Interviewer: What is the target, and where does the binder sit?

Designer: It is a CopG family transcriptional regulator from Sphingomonadales. An 86-residue minibinder covers a largely hydrophobic patch of helices and loops, edged with charged residues. All structures and binding effects here are computed, not measured.

Interviewer: The target sequence is: MGQGYKTSQGQDAAGVGFPRQVSIDISEHFFRLTTESVRLRSNETHSYQTLATLVNARAASAAAMDHDSDVLRSHLDKIPTEGGIRIKLRVTASSAENLSEAQHILARQLGQGMSAGDMLSLLLFDYIVEQKAKAVVAKLREQGLDLPPAKPAGKIASDSQQTSPSVPMA

The starting binder, our first reference, is: MKKIKEKLDDSIRIESVTEDDEGYVLIKLIVLVKGKEYDVTFYEPEDEVFFIPFLLLKLFKILGAKIEEYPDKDEIFKVFKNIEWE

In silico complex, binder last:
Amino acid sequence: MGQGYKTSQGQDAAGVGFPRQVSIDISEHFFRLTTESVRLRSNETHSYQTLATLVNARAASAAAMDHDSDVLRSHLDKIPTEGGIRIKLRVTASSAENLSEAQHILARQLGQGMSAGDMLSLLLFDYIVEQKAKAVVAKLREQGLDLPPAKPAGKIASDSQQTSPSVPMA
Amino acid sequence: MKKIKEKLDDSIRIESVTEDDEGYVLIKLIVLVKGKEYDVTFYEPEDEVFFIPFLLLKLFKILGAKIEEYPDKDEIFKVFKNIEWE
Repeated sequence: MGQGYKTSQGQDAAGVGFPRQVSIDISEHFFRLTTESVRLRSNETHSYQTLATLVNARAASAAAMDHDSDVLRSHLDKIPTEGGIRIKLRVTASSAENLSEAQHILARQLGQGMSAGDMLSLLLFDYIVEQKAKAVVAKLREQGLDLPPAKPAGKIASDSQQTSPSVPMA
Repeated sequence: MKKIKEKLDDSIRIESVTEDDEGYVLIKLIVLVKGKEYDVTFYEPEDEVFFIPFLLLKLFKILGAKIEEYPDKDEIFKVFKNIEWE
């Protein structure tokens, strides 16, 4: 069967997924989340980033974000998604597909509906938390703490790929 | 507590969580590795304080690949449930 091509740019309710063109009204707190994320991304890449380039960079890993359900619910509760600040962004087709999948997975995990704004909020939350944690790790390394490469017990280190250059950014 | 030989097992603990005069939250961690203590302090502005428990969860997962003794989720959230943030 074909997909529900029954989409409208007005969106049927919560939409069937994450659209390529996002136009949403967000809270002041959520807006600060977006600017903080872009700041961190720009510092990480040493180039000026936009919300769209950040979202495109993170979309493929969104479904794999590793947070407990109560953590994700707490974030959405503390930072209201909807508000009075209009934002617009355009993402790639592959990003929209990846985020639609993540949105579905997370909605099931949380047992509640999830809007595109909520998906974006969780994506940014995941990124910010990761970047801030990396900054603390970098401070520890600057103090001389030598953390050997991650090596789970035995040959269970299936993530033993070295992260490329991306050294921690301040 | 599990000490097999020396009691100097590598560990992480939350030393303190305080708020400074300007509303920044200061988090001090003590990281013990091979008998040496490393302390790290970092700051979060008050309008981002709700991130701190989640930052610590992620941080300890990263460090926990090498340092197995660290506060778990319940211990972290207990610290922050008792803190008045503003």

Is D47Y/K66F likely to make it stickier?

Designer: No, it is predicted to be less sticky. In a binder loop, Tyr47 still touches target Arg32 but loses aspartate's salt bridge. On the binder's first helix, Phe66 adds target Leu147 to its contact with Pro148, apparently without compensating.

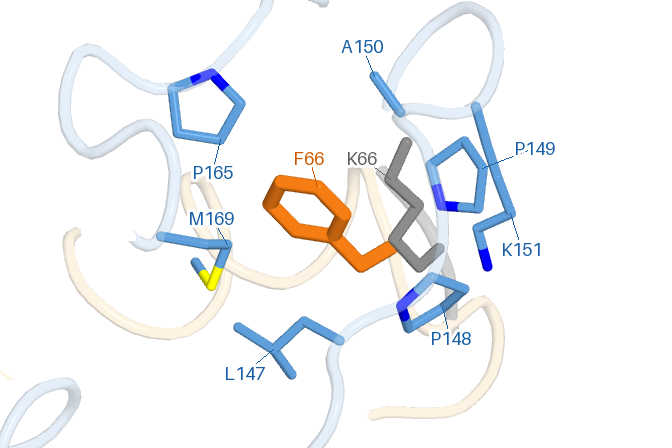
K66F near target Leu147 and Pro148, with the old side chain gray, the new one orange and target residues blue. Here and below, any dashes link polar atoms that lie close in one sampled model; the text goes by what most predictions agree on, which may be fewer bonds.

Interviewer: Is the Y38F/K58Y variant a stronger binder than the reference?

Designer: No, far weaker in the prediction. Binder Tyr38, on the third strand, normally lies against target Gln143 to Leu145, and binder Lys58, on the first helix, against target Val129, Glu130 and Ala133. The variant cannot be placed reliably, so contacts offer no explanation.

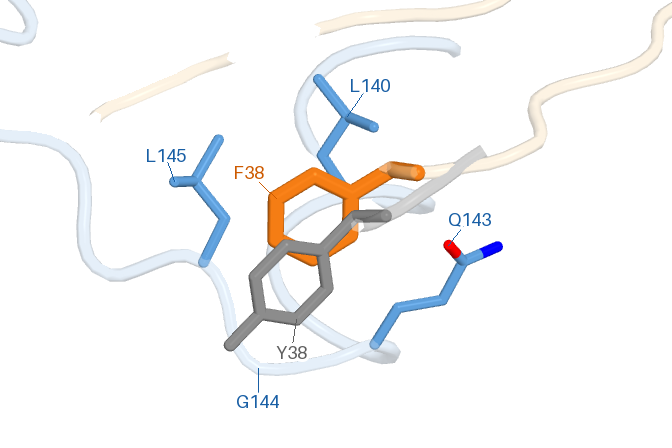
Y38F near target Gln143, Gly144 and Leu145.

Interviewer: Would F42Y/I67V bind more weakly or more strongly?

Designer: Much more weakly, by the prediction. On the binder's third strand, Tyr42 meets target Val136 as phenylalanine does, while loop position 67 has no lasting contact either way. Neighboring contacts rearrange, perhaps because the new hydroxyl suits this greasy spot poorly.

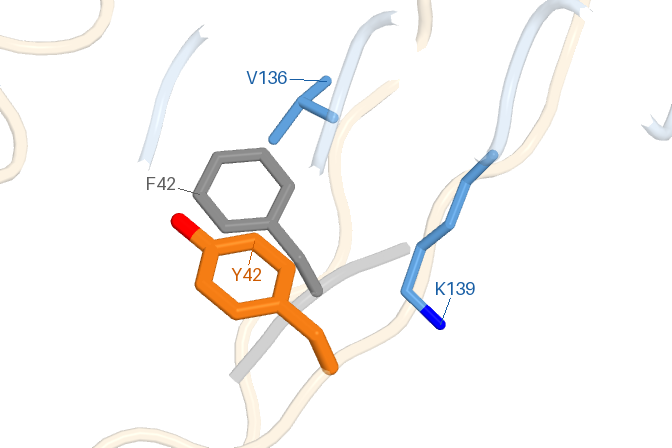
F42Y near target Val136 and Lys139.

Interviewer: True or false: V40L/A65T changes binding very little.

Designer: False; predicted binding deteriorates sharply. Binder Leu40 keeps target Val136 and Leu140 but loses Lys139, and binder Thr41 loses its backbone hydrogen bond to that lysine. The longer side chain may displace the strand, though binder Thr65, without steady target contact, could also disturb its helix.

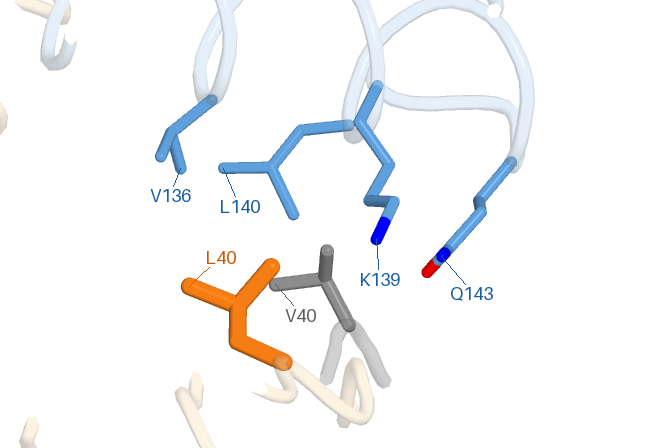
V40L near target Val136, Lys139 and Leu140.

Interviewer: Gain, loss or no change from V33D/K66Y?

Designer: A predicted loss. Asp33, on the binder's second strand, puts a charge against target Leu145, probably a poorer match than valine. Binder position 66 also trades target Pro148 for Pro149.

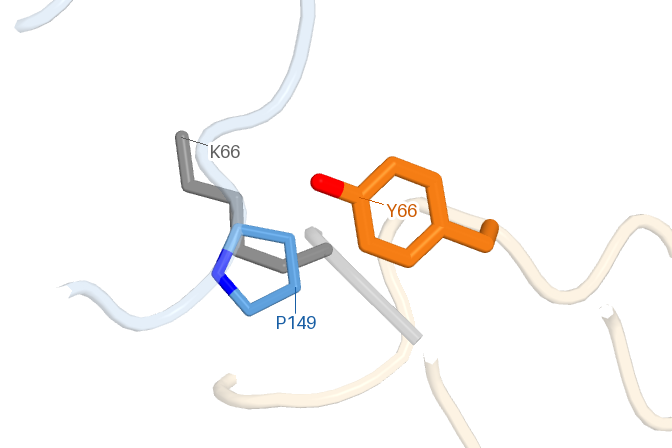
K66Y near target Pro149, with the old binder overlaid on the new pose.

Interviewer: Is L59Y/F77L likely to make the binder stickier?

Designer: No, it is expected to be far less sticky. In the reference's helices, Leu59 touches target Val136 and Phe77 touches target Val71. Tyrosine may be too bulky at 59, but with no trustworthy arrangement for the variant, that is a guess.

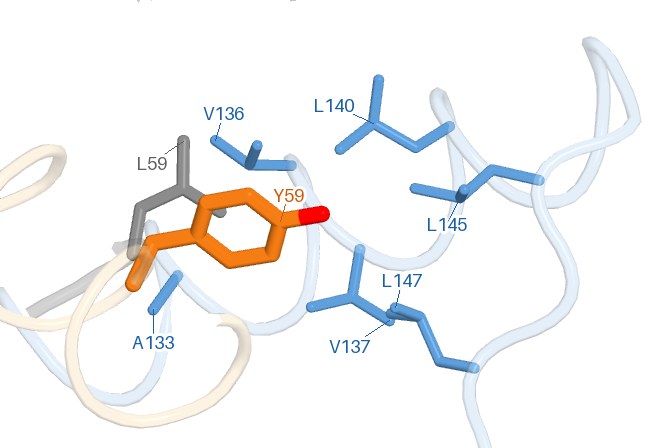
L59Y near target Ala133, Val136 and Leu140.

Interviewer: Is V33H/L55I a stronger binder than the reference?

Designer: Yes, predicted to be far stronger, and it becomes the reference. Binder His33 keeps target Leu145 and adds a hydrogen bond to the backbone of Asp146, while binder Val31 now reaches Leu145 too. On the binder's first helix, Ile55 retains leucine's contacts with target Lys132 and Ala133. A better hold on the target loop is plausible, but either mutation could be responsible.

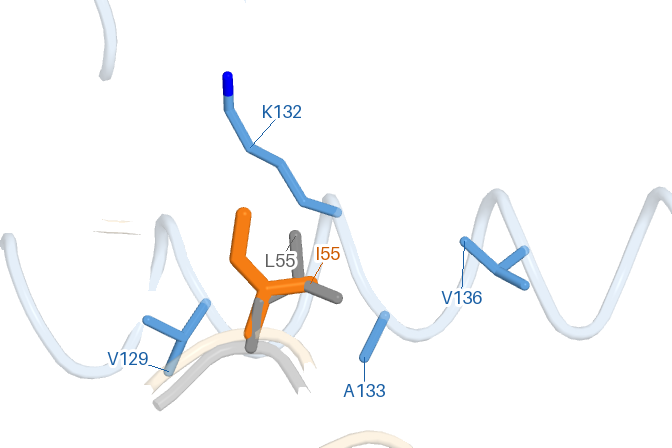
L55I near target Lys132 and Ala133.

Interviewer: Would V31I/Y38L bind more weakly or more strongly?

Designer: More weakly, as modelled. Binder position 31 lets go of target Leu140 and Leu145, and binder Leu38 exchanges target Gln143 and Gly144 for Leu140. The binder shifts and loses its hydrogen bonds to target Asp146 and Lys139, suggesting that shape matters on these strands.

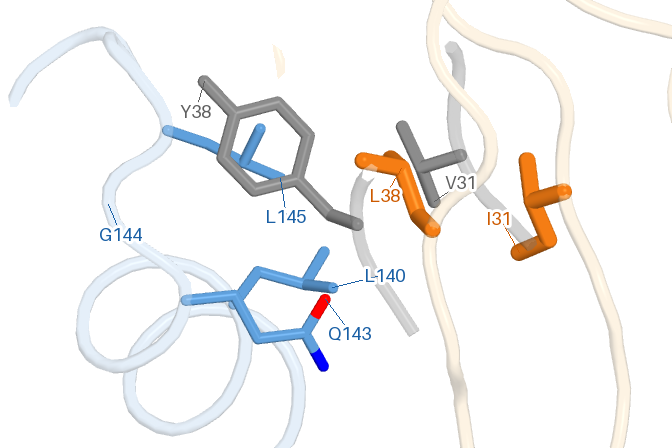
V31I/Y38L near target Leu140, Gln143 and Leu145.

Interviewer: True or false: I55P/L63F changes binding very little.

Designer: False; computed binding deteriorates greatly. The reference has Ile55 against target Lys132 and Ala133, and Leu63 against target Leu140 and Leu147, but the variant finds no dependable placement. Proline probably disrupts the binder helix, and phenylalanine may crowd the leucines.

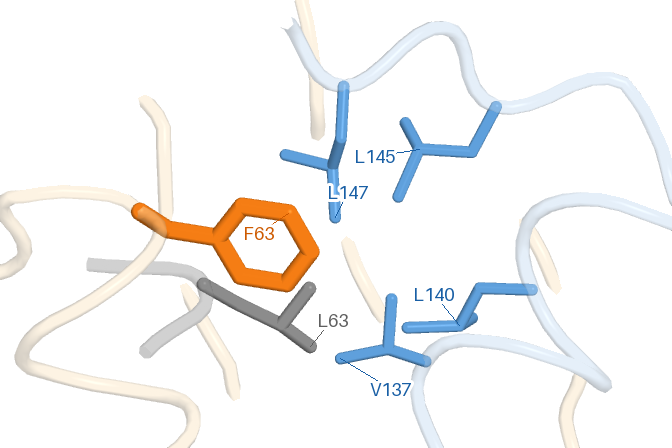
L63F near target Leu140 and Leu147.

Interviewer: Gain, loss or no change from D47A/F54Y?

Designer: No real change is predicted, so the reference stays. Binder Ala47 gives up the salt bridge to target Arg32, and binder His33 loses its hydrogen bond. Tyr54, on the binder's first helix, keeps target Val71 and Phe125 and hydrogen-bonds to Ser74. These effects may cancel, or each may be small.

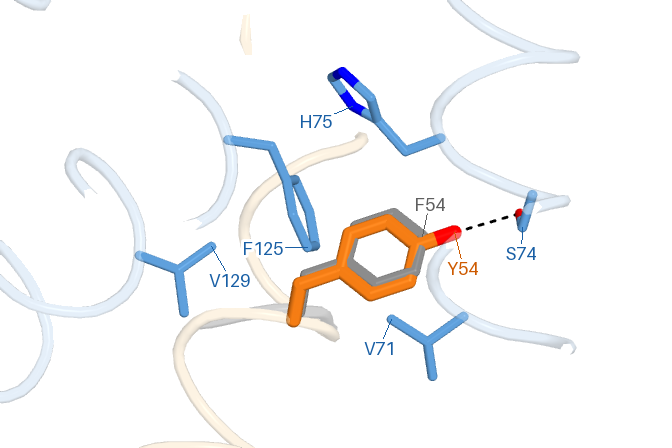
F54Y near target Val71, Ser74 and Phe125.

Interviewer: Is L29N/D47A/F54Y likely to make the binder stickier?

Designer: No, far less sticky in the prediction. Only L29N separates this from the previous variant, which implicates it. Leu29, on the binder's second strand, merely grazes target Val136, yet with asparagine the binder shifts and its Val31 loses target Leu140 and Leu145. The leucine probably supports the sheet's hydrophobic packing.

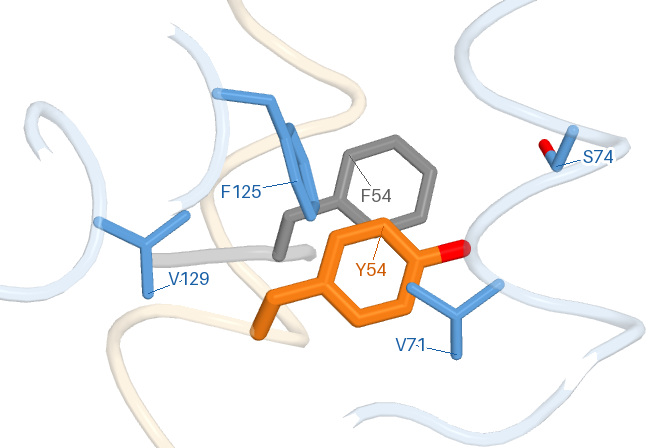
F54Y near target Val71, Phe125 and Val129.

Interviewer: Is E48I/I62L a stronger binder than the reference?

Designer: No, it is modelled as weaker. In the binder loop, Ile48 removes a like-charge encounter with target Glu36 but also a salt bridge to Lys132. On the binder's first helix, Leu62 rests against target Ala133 and Val137, which isoleucine only brushes. More contact need not mean a better fit.

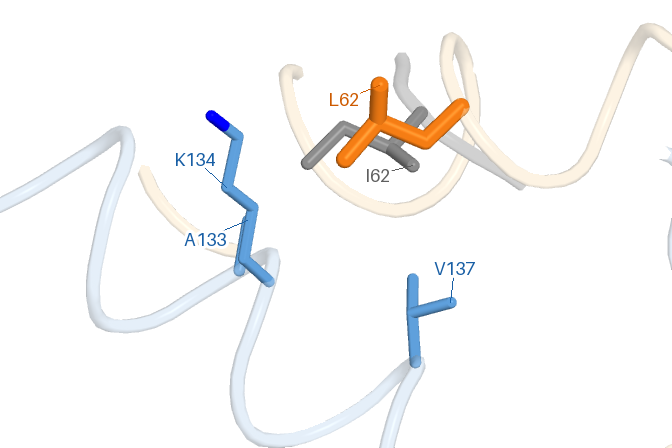
I62L near target Ala133 and Val137.

Interviewer: Would E48L/F50I/L59I bind more weakly or more strongly?

Designer: More strongly, by the prediction, making it the new reference. Binder Leu48 lies against target Arg32 and Glu36, shedding glutamate's repulsion along with its salt bridge. Binder position 50 moves from target Ile79 to Lys78, and binder Ile59 adds target Ala133 to Val136. Charge relief and packing may outweigh the lost hydrogen bonds to target Asp146 and Lys139, but no mutation earns the credit alone.

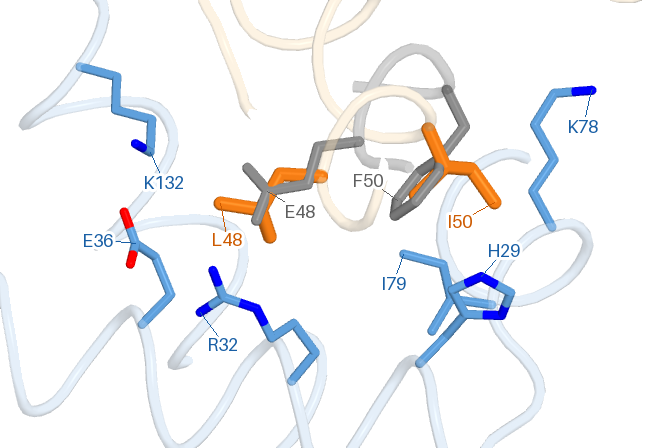
E48L/F50I near target Arg32, Glu36, Lys78 and Ile79.

Interviewer: True or false: D47E/K66Y changes binding very little.

Designer: True, as computed, and the reference stands. Binder Glu47 touches target Arg32 without the salt bridge. Binder Tyr66 gains a hydrogen bond to the backbone of target Pro148, while binder Leu63 loses target Leu147, perhaps an even trade.

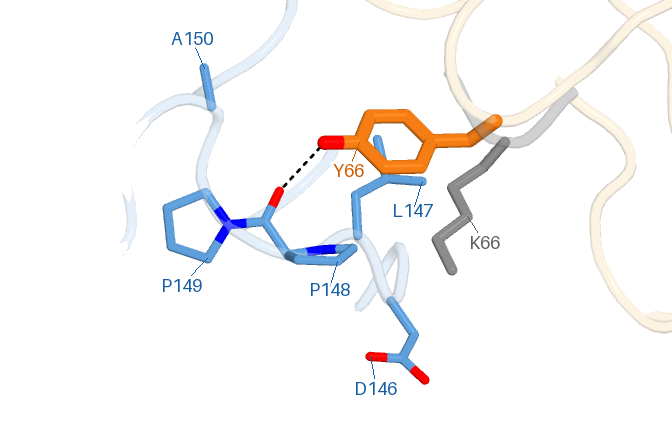
K66Y near target Leu147 and Pro148.

Interviewer: Gain, loss or no change from I62L/F77M?

Designer: A loss is expected. Binder Leu62 spreads from target Val137 onto Ala133 and Lys134, and binder position 77 has no persistent contact before or after. The contacts don't explain the decline.

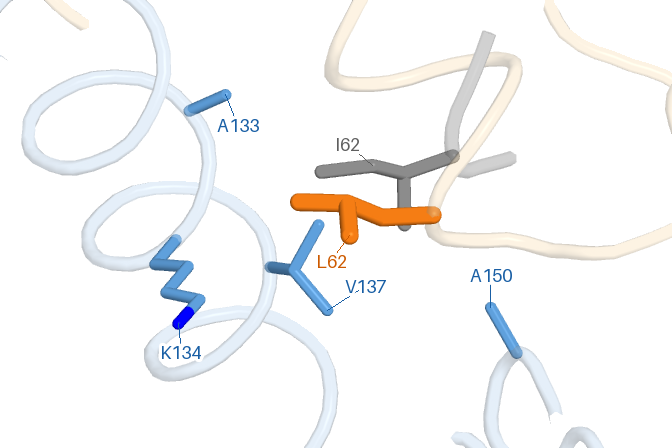
I62L near target Ala133, Lys134 and Val137.

Interviewer: Is D39I/F54Y likely to make the binder stickier?

Designer: No, predicted binding is about unchanged, so neither mutation is kept. Binder strand position 39 bonds to target Gln143 through its backbone, which may explain the tolerance. Binder Tyr54 again hydrogen-bonds to target Ser74, without evident benefit.

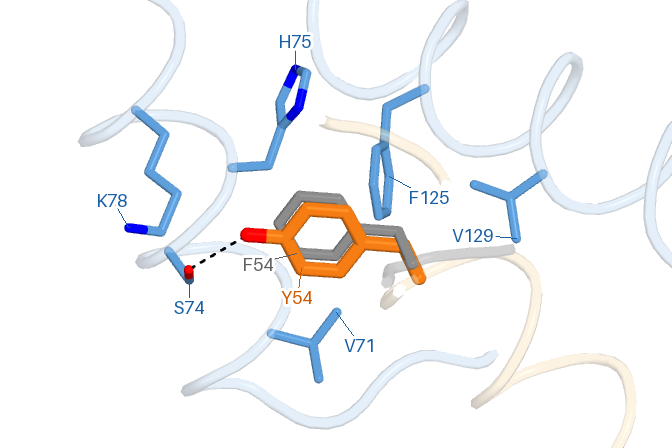
F54Y near target Val71, Ser74 and Phe125.

Interviewer: Is D47A/I62L a stronger binder than the reference?

Designer: No, it is predicted to be weaker. Target Arg32 loses its salt bridge to binder position 47 and its contact with binder Leu48, while binder Leu62 again adds target Ala133 and Lys134. Each variant containing I62L falls behind, which casts suspicion on it, though it never appears alone.

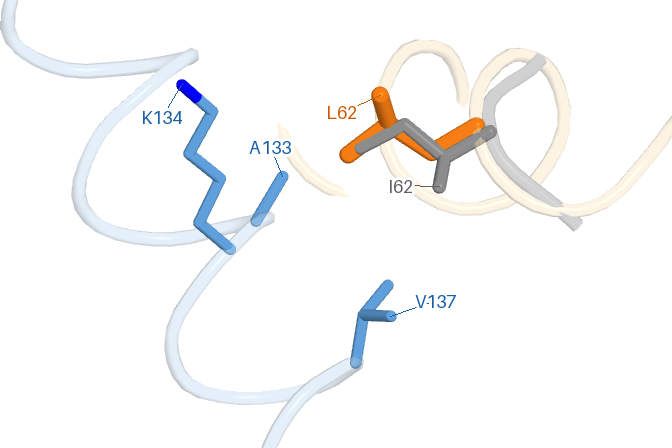
I62L near target Ala133, Lys134 and Val137.

Interviewer: Would D47A/F54Y/L57E bind more weakly or more strongly?

Designer: Far more weakly, as modelled. D47A/F54Y again swaps the target Arg32 salt bridge for a Ser74 hydrogen bond, which is neutral on the earlier reference, so L57E is the likely cause. Either side chain at 57 only skims target Val71, but a charge there may upset the packing of the binder's first helix.

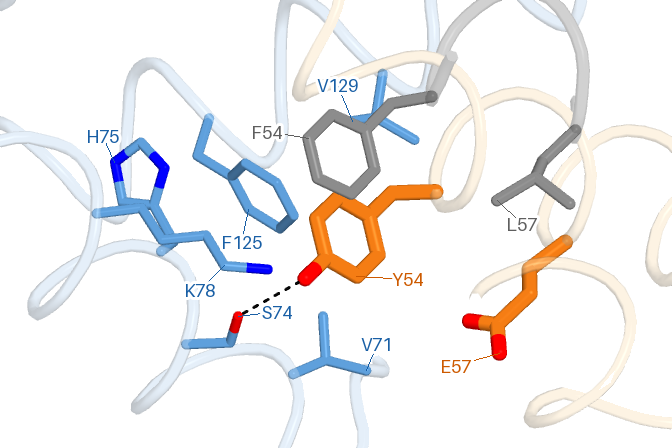
F54Y/L57E near target Val71, Ser74 and Phe125.

Interviewer: Which design comes out best overall?

Designer: The one carrying V33H/E48L/F50I/L55I/L59I, predicted to bind far better than the start, with a confidently modelled interface. Its sequence is: MKKIKEKLDDSIRIESVTEDDEGYVLIKLIVLHKGKEYDVTFYEPEDLVIFIPFILLKIFKILGAKIEEYPDKDEIFKVFKNIEWE

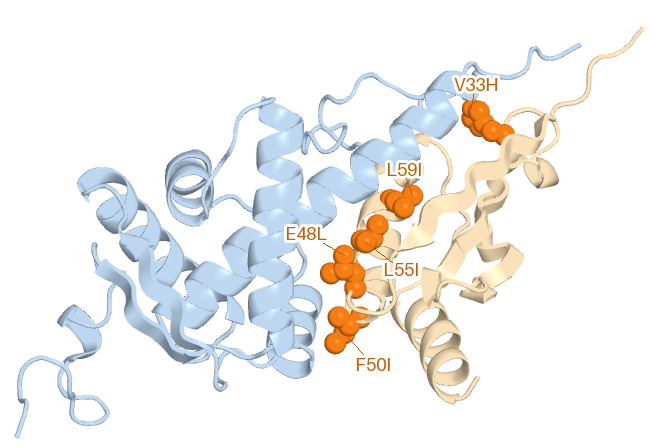
The final complex, with the target pale blue, the binder pale orange and side chains that differ from the start as orange spheres.

Interviewer: What does this target want from a binder?

Designer: The predictions favor closely fitted hydrophobic side chains. On the binder's strands, Val31, Tyr38, Val40 and Phe42, joined by His33, cover the target from Val136 to Leu145. On its first helix, Ile55, Ile59, Ile62 and Leu63 follow target Ala133, Val136, Val137 and Leu140, while binder Ile50, Phe51 and Phe54 meet the patch around target Val71, His75 and Lys78.

At the rim, they favor uncharged binder Leu48 beside target Glu36, at least together with Ile50 and Ile59. Binder Glu44, Asp47, Lys61 and Lys73 pair with target Lys132, Arg32, Asp66 and Asp70 respectively, though the Arg32 bridge seems negotiable.

They disfavor asparagine in place of binder Leu29. Less certainly, since the mutations come in groups, they disfavor negative charge at binder positions 33 and 57, proline at 55, leucine at 62, and larger side chains at 31, 40, 42, 59 and 63.